# Designing a minibinder against a Morchella autophagy-related protein

The site on this autophagy-related protein from Morchella mixes greasy side chains with charged ones and exposed backbone. A binder must cover the nonpolar surface while supplying partners for the polar groups it takes away from water. All structures and outcomes here come from computation, not from experiment.

Target sequence: MFKDDFNFAIRQEKYMAIMKKYPKCVPIVCESGSRGLHHMCRREFSVERTQTLAGVMWRIRRDAKVSETEALFVMVDGVVQPSSIEMGIIYDWAKDEDGWLYITYVKENTFGEEVKEVKEA

Starting binder, 69 residues: RKRRFALFKFKNPEEVRYFFLELKRDAEVYARELLAQNPDLGDEGLRQYDVQLRTITRIYERLMKRFEQ

Predicted starting complex, target first:
Amino acid sequence: MFKDDFNFAIRQEKYMAIMKKYPKCVPIVCESGSRGLHHMCRREFSVERTQTLAGVMWRIRRDAKVSETEALFVMVDGVVQPSSIEMGIIYDWAKDEDGWLYITYVKENTFGEEVKEVKEA
Amino acid sequence: RKRRFALFKFKNPEEVRYFFLELKRDAEVYARELLAQNPDLGDEGLRQYDVQLRTITRIYERLMKRFEQ
Repeated sequence: MFKDDFNFAIRQEKYMAIMKKYPKCVPIVCESGSRGLHHMCRREFSVERTQTLAGVMWRIRRDAKVSETEALFVMVDGVVQPSSIEMGIIYDWAKDEDGWLYITYVKENTFGEEVKEVKEA
Repeated sequence: RKRRFALFKFKNPEEVRYFFLELKRDAEVYARELLAQNPDLGDEGLRQYDVQLRTITRIYERLMKRFEQ
């Protein structure tokens, strides 16, 4: 996970760097929330503010090699978002304090079931 | 040891109905965007629409049964 690999200061430095390169874009960290989904080759990227989540989902399918037989859903703060929403709108209300927008992609088996995760010590 | 989290906690059947109605509409939007950006895909857009819709329906039915119990 991006937050496990880099401390806050480094994540901010990476944010500043990507914003310098793409000043009018939305900086995204895109990570898997399901076992059995491949990780993206590039989990950090920027998109135009007007880019819909649908376009990002297509990018995820290609880069993470999601099977054409599996449904894909994208969450922000644990809430599935509609494909028609523009990424700039999501960014304005959900950006992290480090500057990044964190999104998580999941498949059916993660969706809608009640479970309790216990952290093993 | 890992356990699946409840991604959504629905208070009542009406919340489930509204959420999944929006997801079904969204599957159509997703398929249209996919085909618009990649007109050469042909049947792939229809397959992805079908997969999304069938999965959404299955999840909806599973969740609604929990309220019946």

The binder meets the target with an N-terminal loop, two helices and the loop connecting them. Every replacement is in the binder, and each variant is built from and compared with the best design so far, initially the starting sequence.

Variant 1. F5W changes a loop residue that grazes target Thr110 and Glu117, and E22R a first-helix residue without steady contact. With both, the modelled complex seems just as tightly bound. Trp5 rests on target Gly78 and Arg22 finds no partner, so the interface probably changes little.

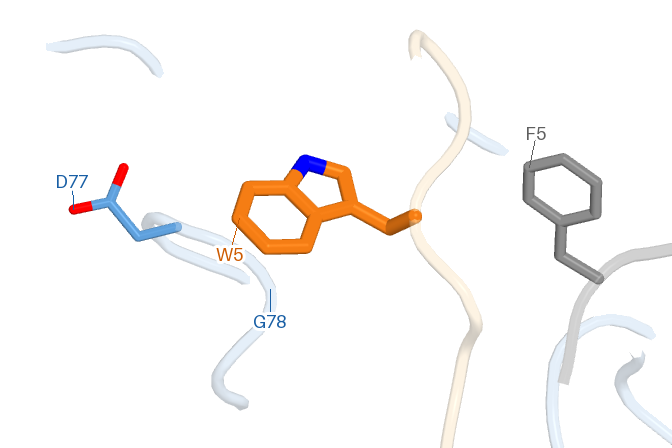
F5W near target Asp77 and Gly78, with the old side chain gray, the new one orange and target residues blue. In every panel, a dashed line is a polar contact in that particular model; some don't hold up in repeat predictions, and the text doesn't count them.

Variant 2. R3Q alters an unengaged N-terminal residue, and L41R a connecting-loop residue lying on target Trp58. This variant is predicted to bind about as well. Gln3 stays free, while Arg41 still covers Trp58, plausibly because its long side chain can stand in for leucine.

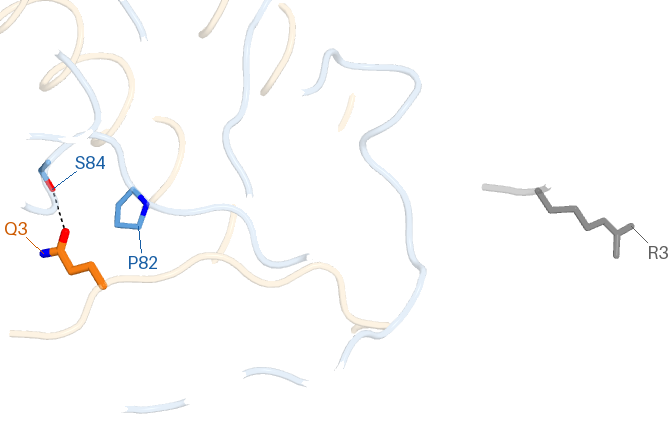
R3Q, shown with target Pro82 and Ser84.

Variant 3. F5G and L7N change the N-terminal loop, where Phe5 is peripheral and Leu7 contacts target Met75, Thr110 and Phe111. D26P removes hydrogen bonds to target Ser83 and Ser84, and E33Q alters a neighbor of target Ala54. As a result, predicted affinity is lost. No reliable pose emerges; proline within a helix and asparagine against a greasy patch are both possible causes.

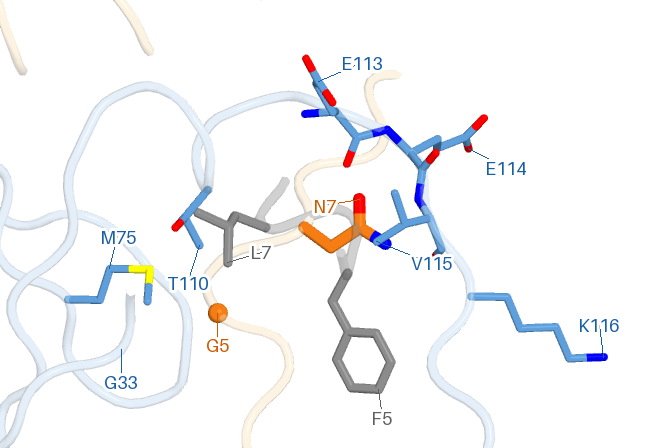
F5G and L7N, with target residues including Met75, Thr110 and Glu113.

Variant 4. F8V shrinks a loop residue touching target Val79 and Phe111, and I59L reshapes a second-helix residue against target Phe73, Glu108 and Phe111. The computed complex seems just as tightly bound. Val8 only brushes Val118 and Leu59 retains only Phe111. The thinner contacts do not explain the unchanged result.

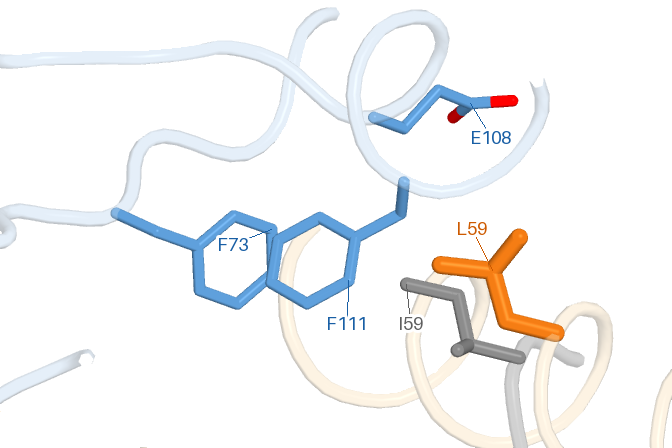
I59L beside target Phe73, Glu108 and Phe111.

Variant 5. F5Y adds a hydroxyl to the peripheral Phe5, and V51I enlarges a second-helix residue lying along target Thr69, Glu70 and Ala71. The variant is expected to bind about as well. Tyr5 reaches target Val115 and Ile51 keeps Thr69 and Glu70, suggesting that these conservative changes mostly trade contacts.

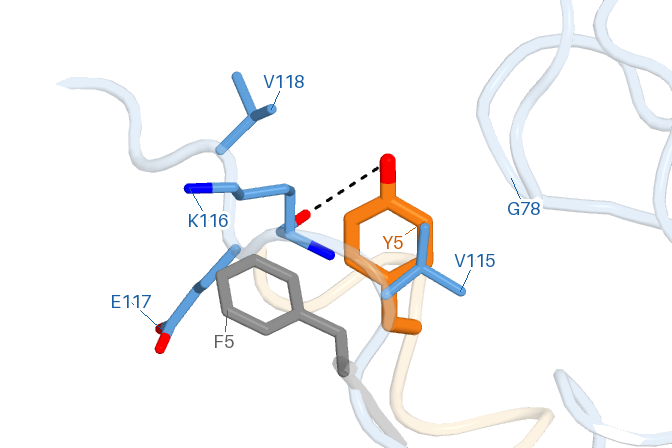
F5Y near target Gly78 and Val115 through Val118.

Variant 6. R3S shortens the unengaged Arg3, and N38H changes a connecting-loop residue that skims target Trp58. Predicted affinity is neither gained nor lost. Ser3 remains free; His38 and binder Gln48 now lie against Trp58, apparently adding little.

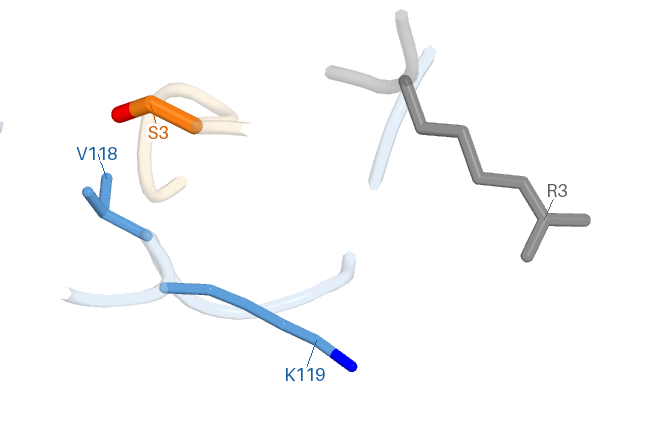
R3S near target Val118 and Lys119.

Variant 7. In the first helix, D26Q lengthens the hydrogen-bond partner of target Ser83 and Ser84, and V29D puts a charge against Ser84. In the second, G45V changes a residue without steady contact, and Q48I removes a hydrogen bond to target Arg61. With these, the modelled complex seems far more tightly bound, and this becomes the best design so far. The binder shifts: Gln26 reaches target Met57, Val74 and Val80 and hydrogen-bonds to the backbone of Val74 and Gln81, while Asp29 takes over bonding to the backbone of Ser83 and Ser84. Ile48 lies on target Arg61 and Glu68, Val45 stays free, and binder Leu23 gains target Phe73 and Val80. Satisfying more backbone while covering more nonpolar surface is a likely explanation, though no replacement is tested alone.

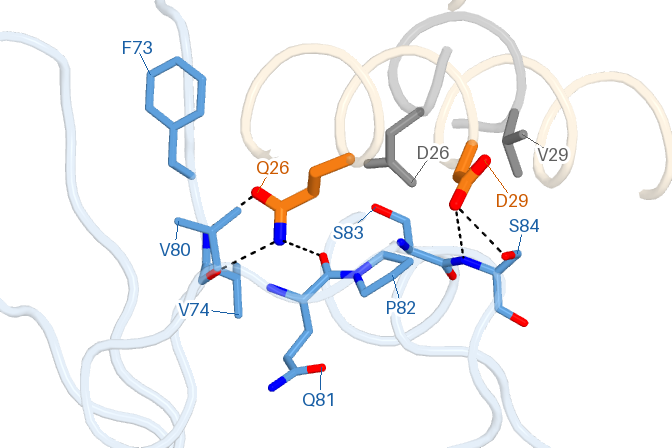
D26Q and V29D with target Phe73, Val74 and Val80 through Ser84.

Variant 8. R4K changes a now unengaged residue, L41G strips a side chain from target Trp58, I59L alters the contact with target Phe73, Glu108 and Phe111, and R62N removes a salt bridge to Glu108. This variant is predicted to bind far worse. The pose moves, Lys4 barely reaches target Val118, Gly41 and Asn62 lose contact, and Leu59 misses Phe73. Since I59L was tolerated in variant 4, the losses at 41 and 62 are the likelier causes.

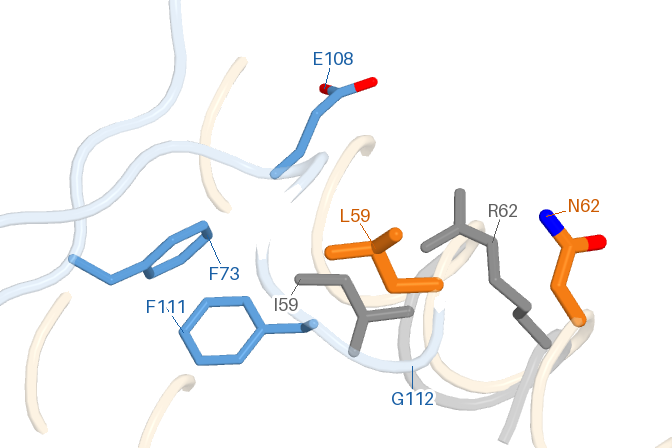
I59L and R62N with target Phe73, Glu108, Phe111 and Gly112.

Variant 9. F5Y and R66Y change residues with little or no contact. E33D shortens a side chain against target Ala54 and Ser84, and R47F removes a salt bridge to target Glu68. Much predicted affinity is lost. In a shifted pose, both tyrosines are free, and Asp33 and Phe47 hardly reach the target. The missing charge pair and weaker packing may both contribute.

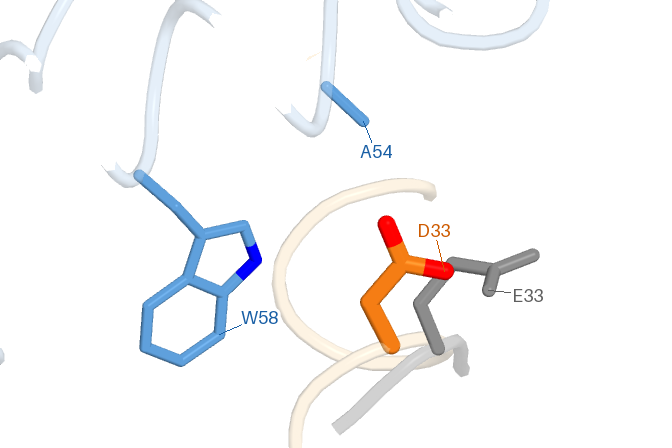
E33D near target Ala54 and Trp58.

Variant 10. R4F changes the unengaged Arg4, and E33F the neighbor of target Ala54 and Ser84. I56E places a charge against target Phe73, and R58H alters a salt-bridge partner of target Glu108. The computed complex seems far more loosely bound. Phe4 finds target Val106, but Phe33 and His58 make only glancing contact. Glu56 remains against Phe73, where shielding a carboxylate from water is probably costly.

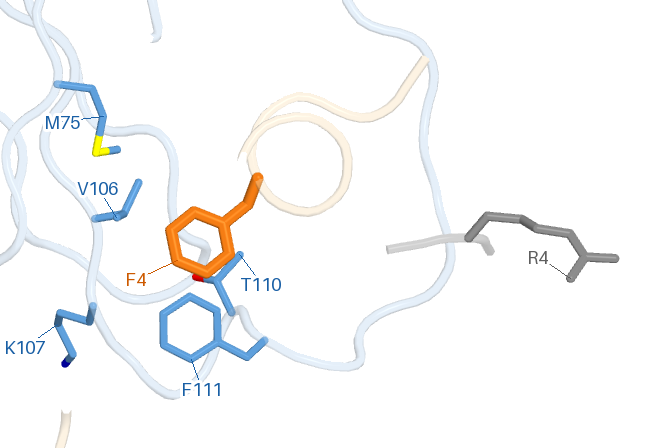
R4F with target Met75, Val106, Lys107, Thr110 and Phe111.

Variant 11. E33I removes the charge beside target Ala54 and Ser84, and L34M changes the next first-helix residue, which touches target Trp58. This variant is predicted to bind better and becomes the best design so far. Ile33 adds target Thr52 to its contacts, and Met34 spans Ala54 and Trp58. Fuller nonpolar coverage seems to outweigh a few contacts lost elsewhere, although the two contributions cannot be separated.

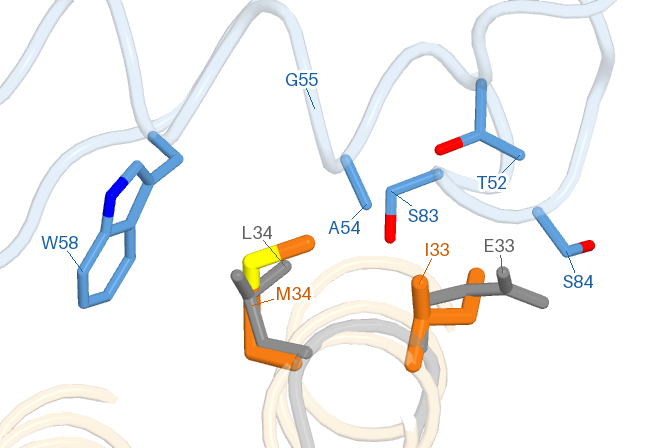
E33I and L34M with target Thr52, Ala54, Trp58 and Ser84.

Variant 12. F5W enlarges a residue grazing target Thr110, and Y30F removes the hydroxyl from a first-helix ring on target Ala54, Met57 and Trp58. Predicted affinity is neither gained nor lost. Phe30 keeps those contacts and its backbone hydrogen bond to target Ser83, suggesting the hydroxyl is dispensable. Trp5 now covers target Met75, Thr110 and Phe111, without evident benefit.

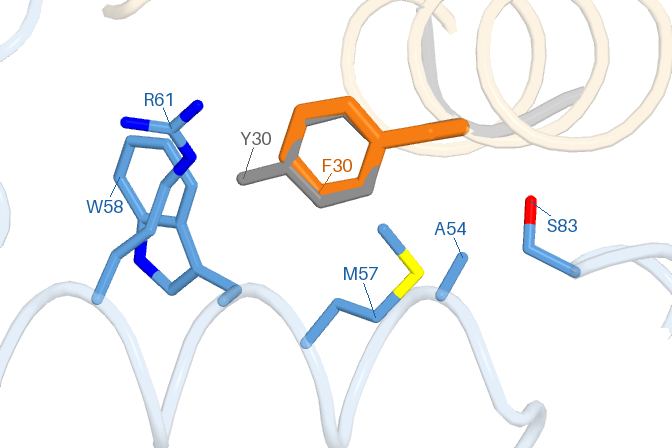
Y30F among target Ala54, Met57, Trp58, Arg61 and Ser83.

Variant 13. F8Y changes a ring against target Thr110 and Phe111, and I48L a residue on target Arg61 and Glu68. Q26R replaces the amide bonded to the backbone of target Val74 and Gln81, and R62G removes a salt bridge to target Glu108. The modelled complex seems far more loosely bound. As the binder shifts, Tyr8 hydrogen-bonds to the backbone of target Gly78 and Leu48 adds Trp58. However, Arg26 makes none of glutamine's hydrogen bonds and Gly62 has no steady contact, which probably outweighs those gains.

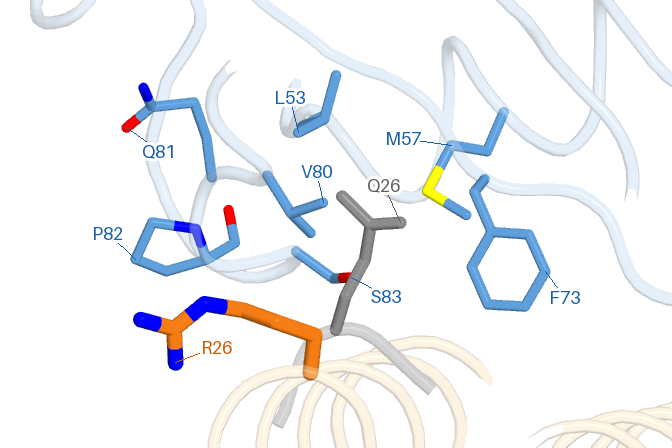
Q26R with target Met57, Phe73 and Val80 through Ser83.

Variant 14. F5M changes the marginal Phe5, and L7V shortens a residue on target Met75 and Phe111. D29H replaces the hydrogen-bond partner of target Ser84, and Y30R the ring on target Ala54, Met57 and Trp58. The variant is expected to bind far worse. It has no dependable pose, so disruption of the first helix's bonding and packing is only a plausible guess.

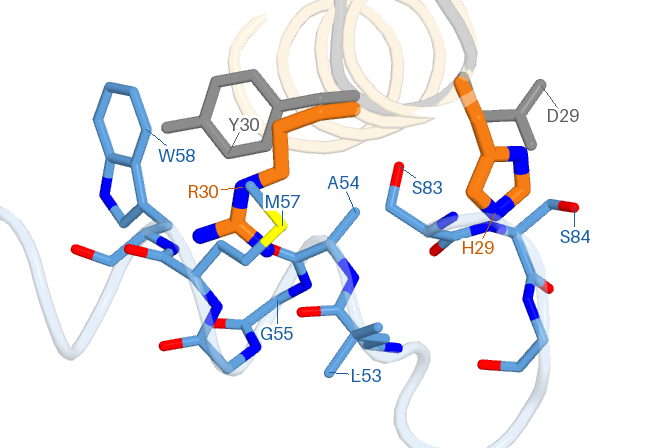
Y30R and D29H with target Ala54, Met57, Trp58, Ser83 and Ser84.

Variant 15. E22R reverses a charge against target Val80, and Y30F again trims the ring on target Ala54, Met57 and Trp58. Computed affinity is neither gained nor lost. Phe30 preserves tyrosine's contacts, and Arg22 adds a hydrogen bond to the Val80 backbone, perhaps too exposed to water to matter.

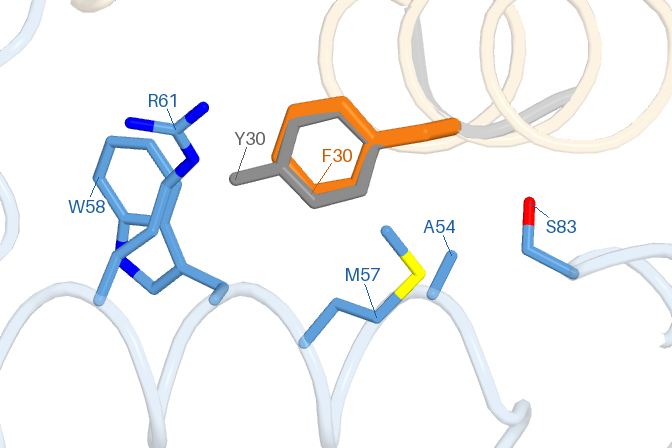
Y30F beside target Ala54, Met57, Trp58, Arg61 and Ser83.

Variant 16. A6G changes an unengaged loop residue, and V51T adds a hydroxyl against target Thr69, Glu70 and Ala71. The modelled complex seems just as tightly bound. Gly6 and Thr51 hydrogen-bond to the backbone of target Thr110 and Glu68 respectively, and Thr51 keeps valine's packing. The new bonds may simply replace bonds to water.

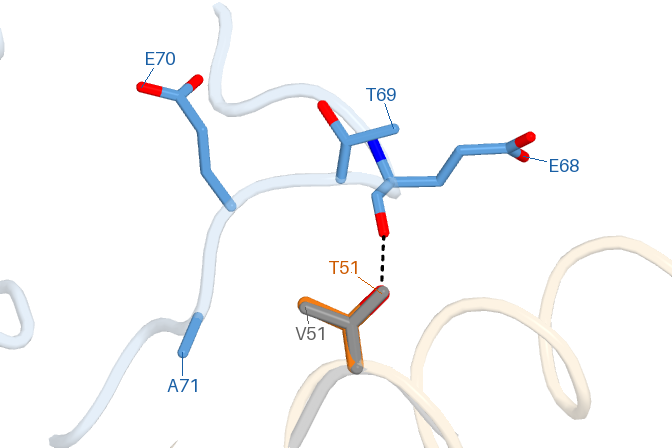
V51T along target Glu68 through Ala71.

The best design overall is variant 11, carrying D26Q, V29D, E33I, L34M, G45V and Q48I. It is predicted to bind far better than the start, with a confidently modelled interface.

Final sequence: RKRRFALFKFKNPEEVRYFFLELKRQAEDYARIMLAQNPDLGDEVLRIYDVQLRTITRIYERLMKRFEQ

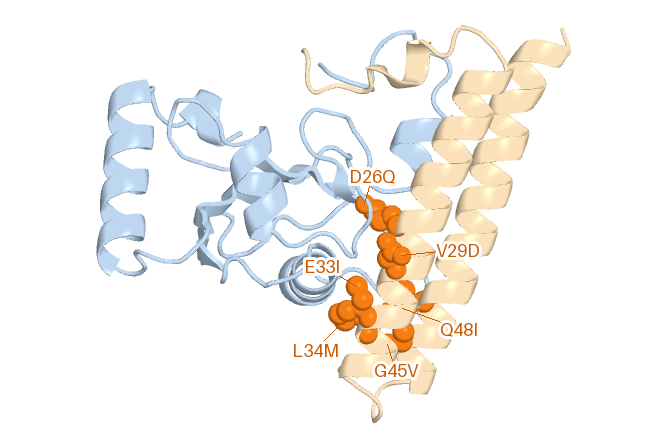
The final complex, with the target pale blue, the binder pale orange and side chains that differ from the start as orange spheres.

The predictions favor a first helix that pairs with exposed target backbone: a glutamine amide at binder position 26 for target Val74 and Gln81, and an aspartate at 29 for target Ser84. Next to these, they favor tyrosine or phenylalanine at 30 and aliphatic side chains at 33 and 34, covering the target surface around Ala54 and Trp58. Binder Leu7, Phe19, Leu23, Ile56 and Ile59 supply nonpolar cover for the patch formed by target Phe73, Met75, Val80 and Phe111. Arginines at binder 47, 58 and 62 pair with target Glu68 and Glu108, and every variant removing one is predicted to bind far worse.

Binder positions 3, 5, 22 and 51 accept the alternatives seen in the neutral variants, with no predicted gain. Besides keeping the arginines, the predictions suggest avoiding proline or arginine at 26, charge at 30 or 56, and shorter side chains at 7 or 41. Each caution is tentative, because these replacements were always made alongside others.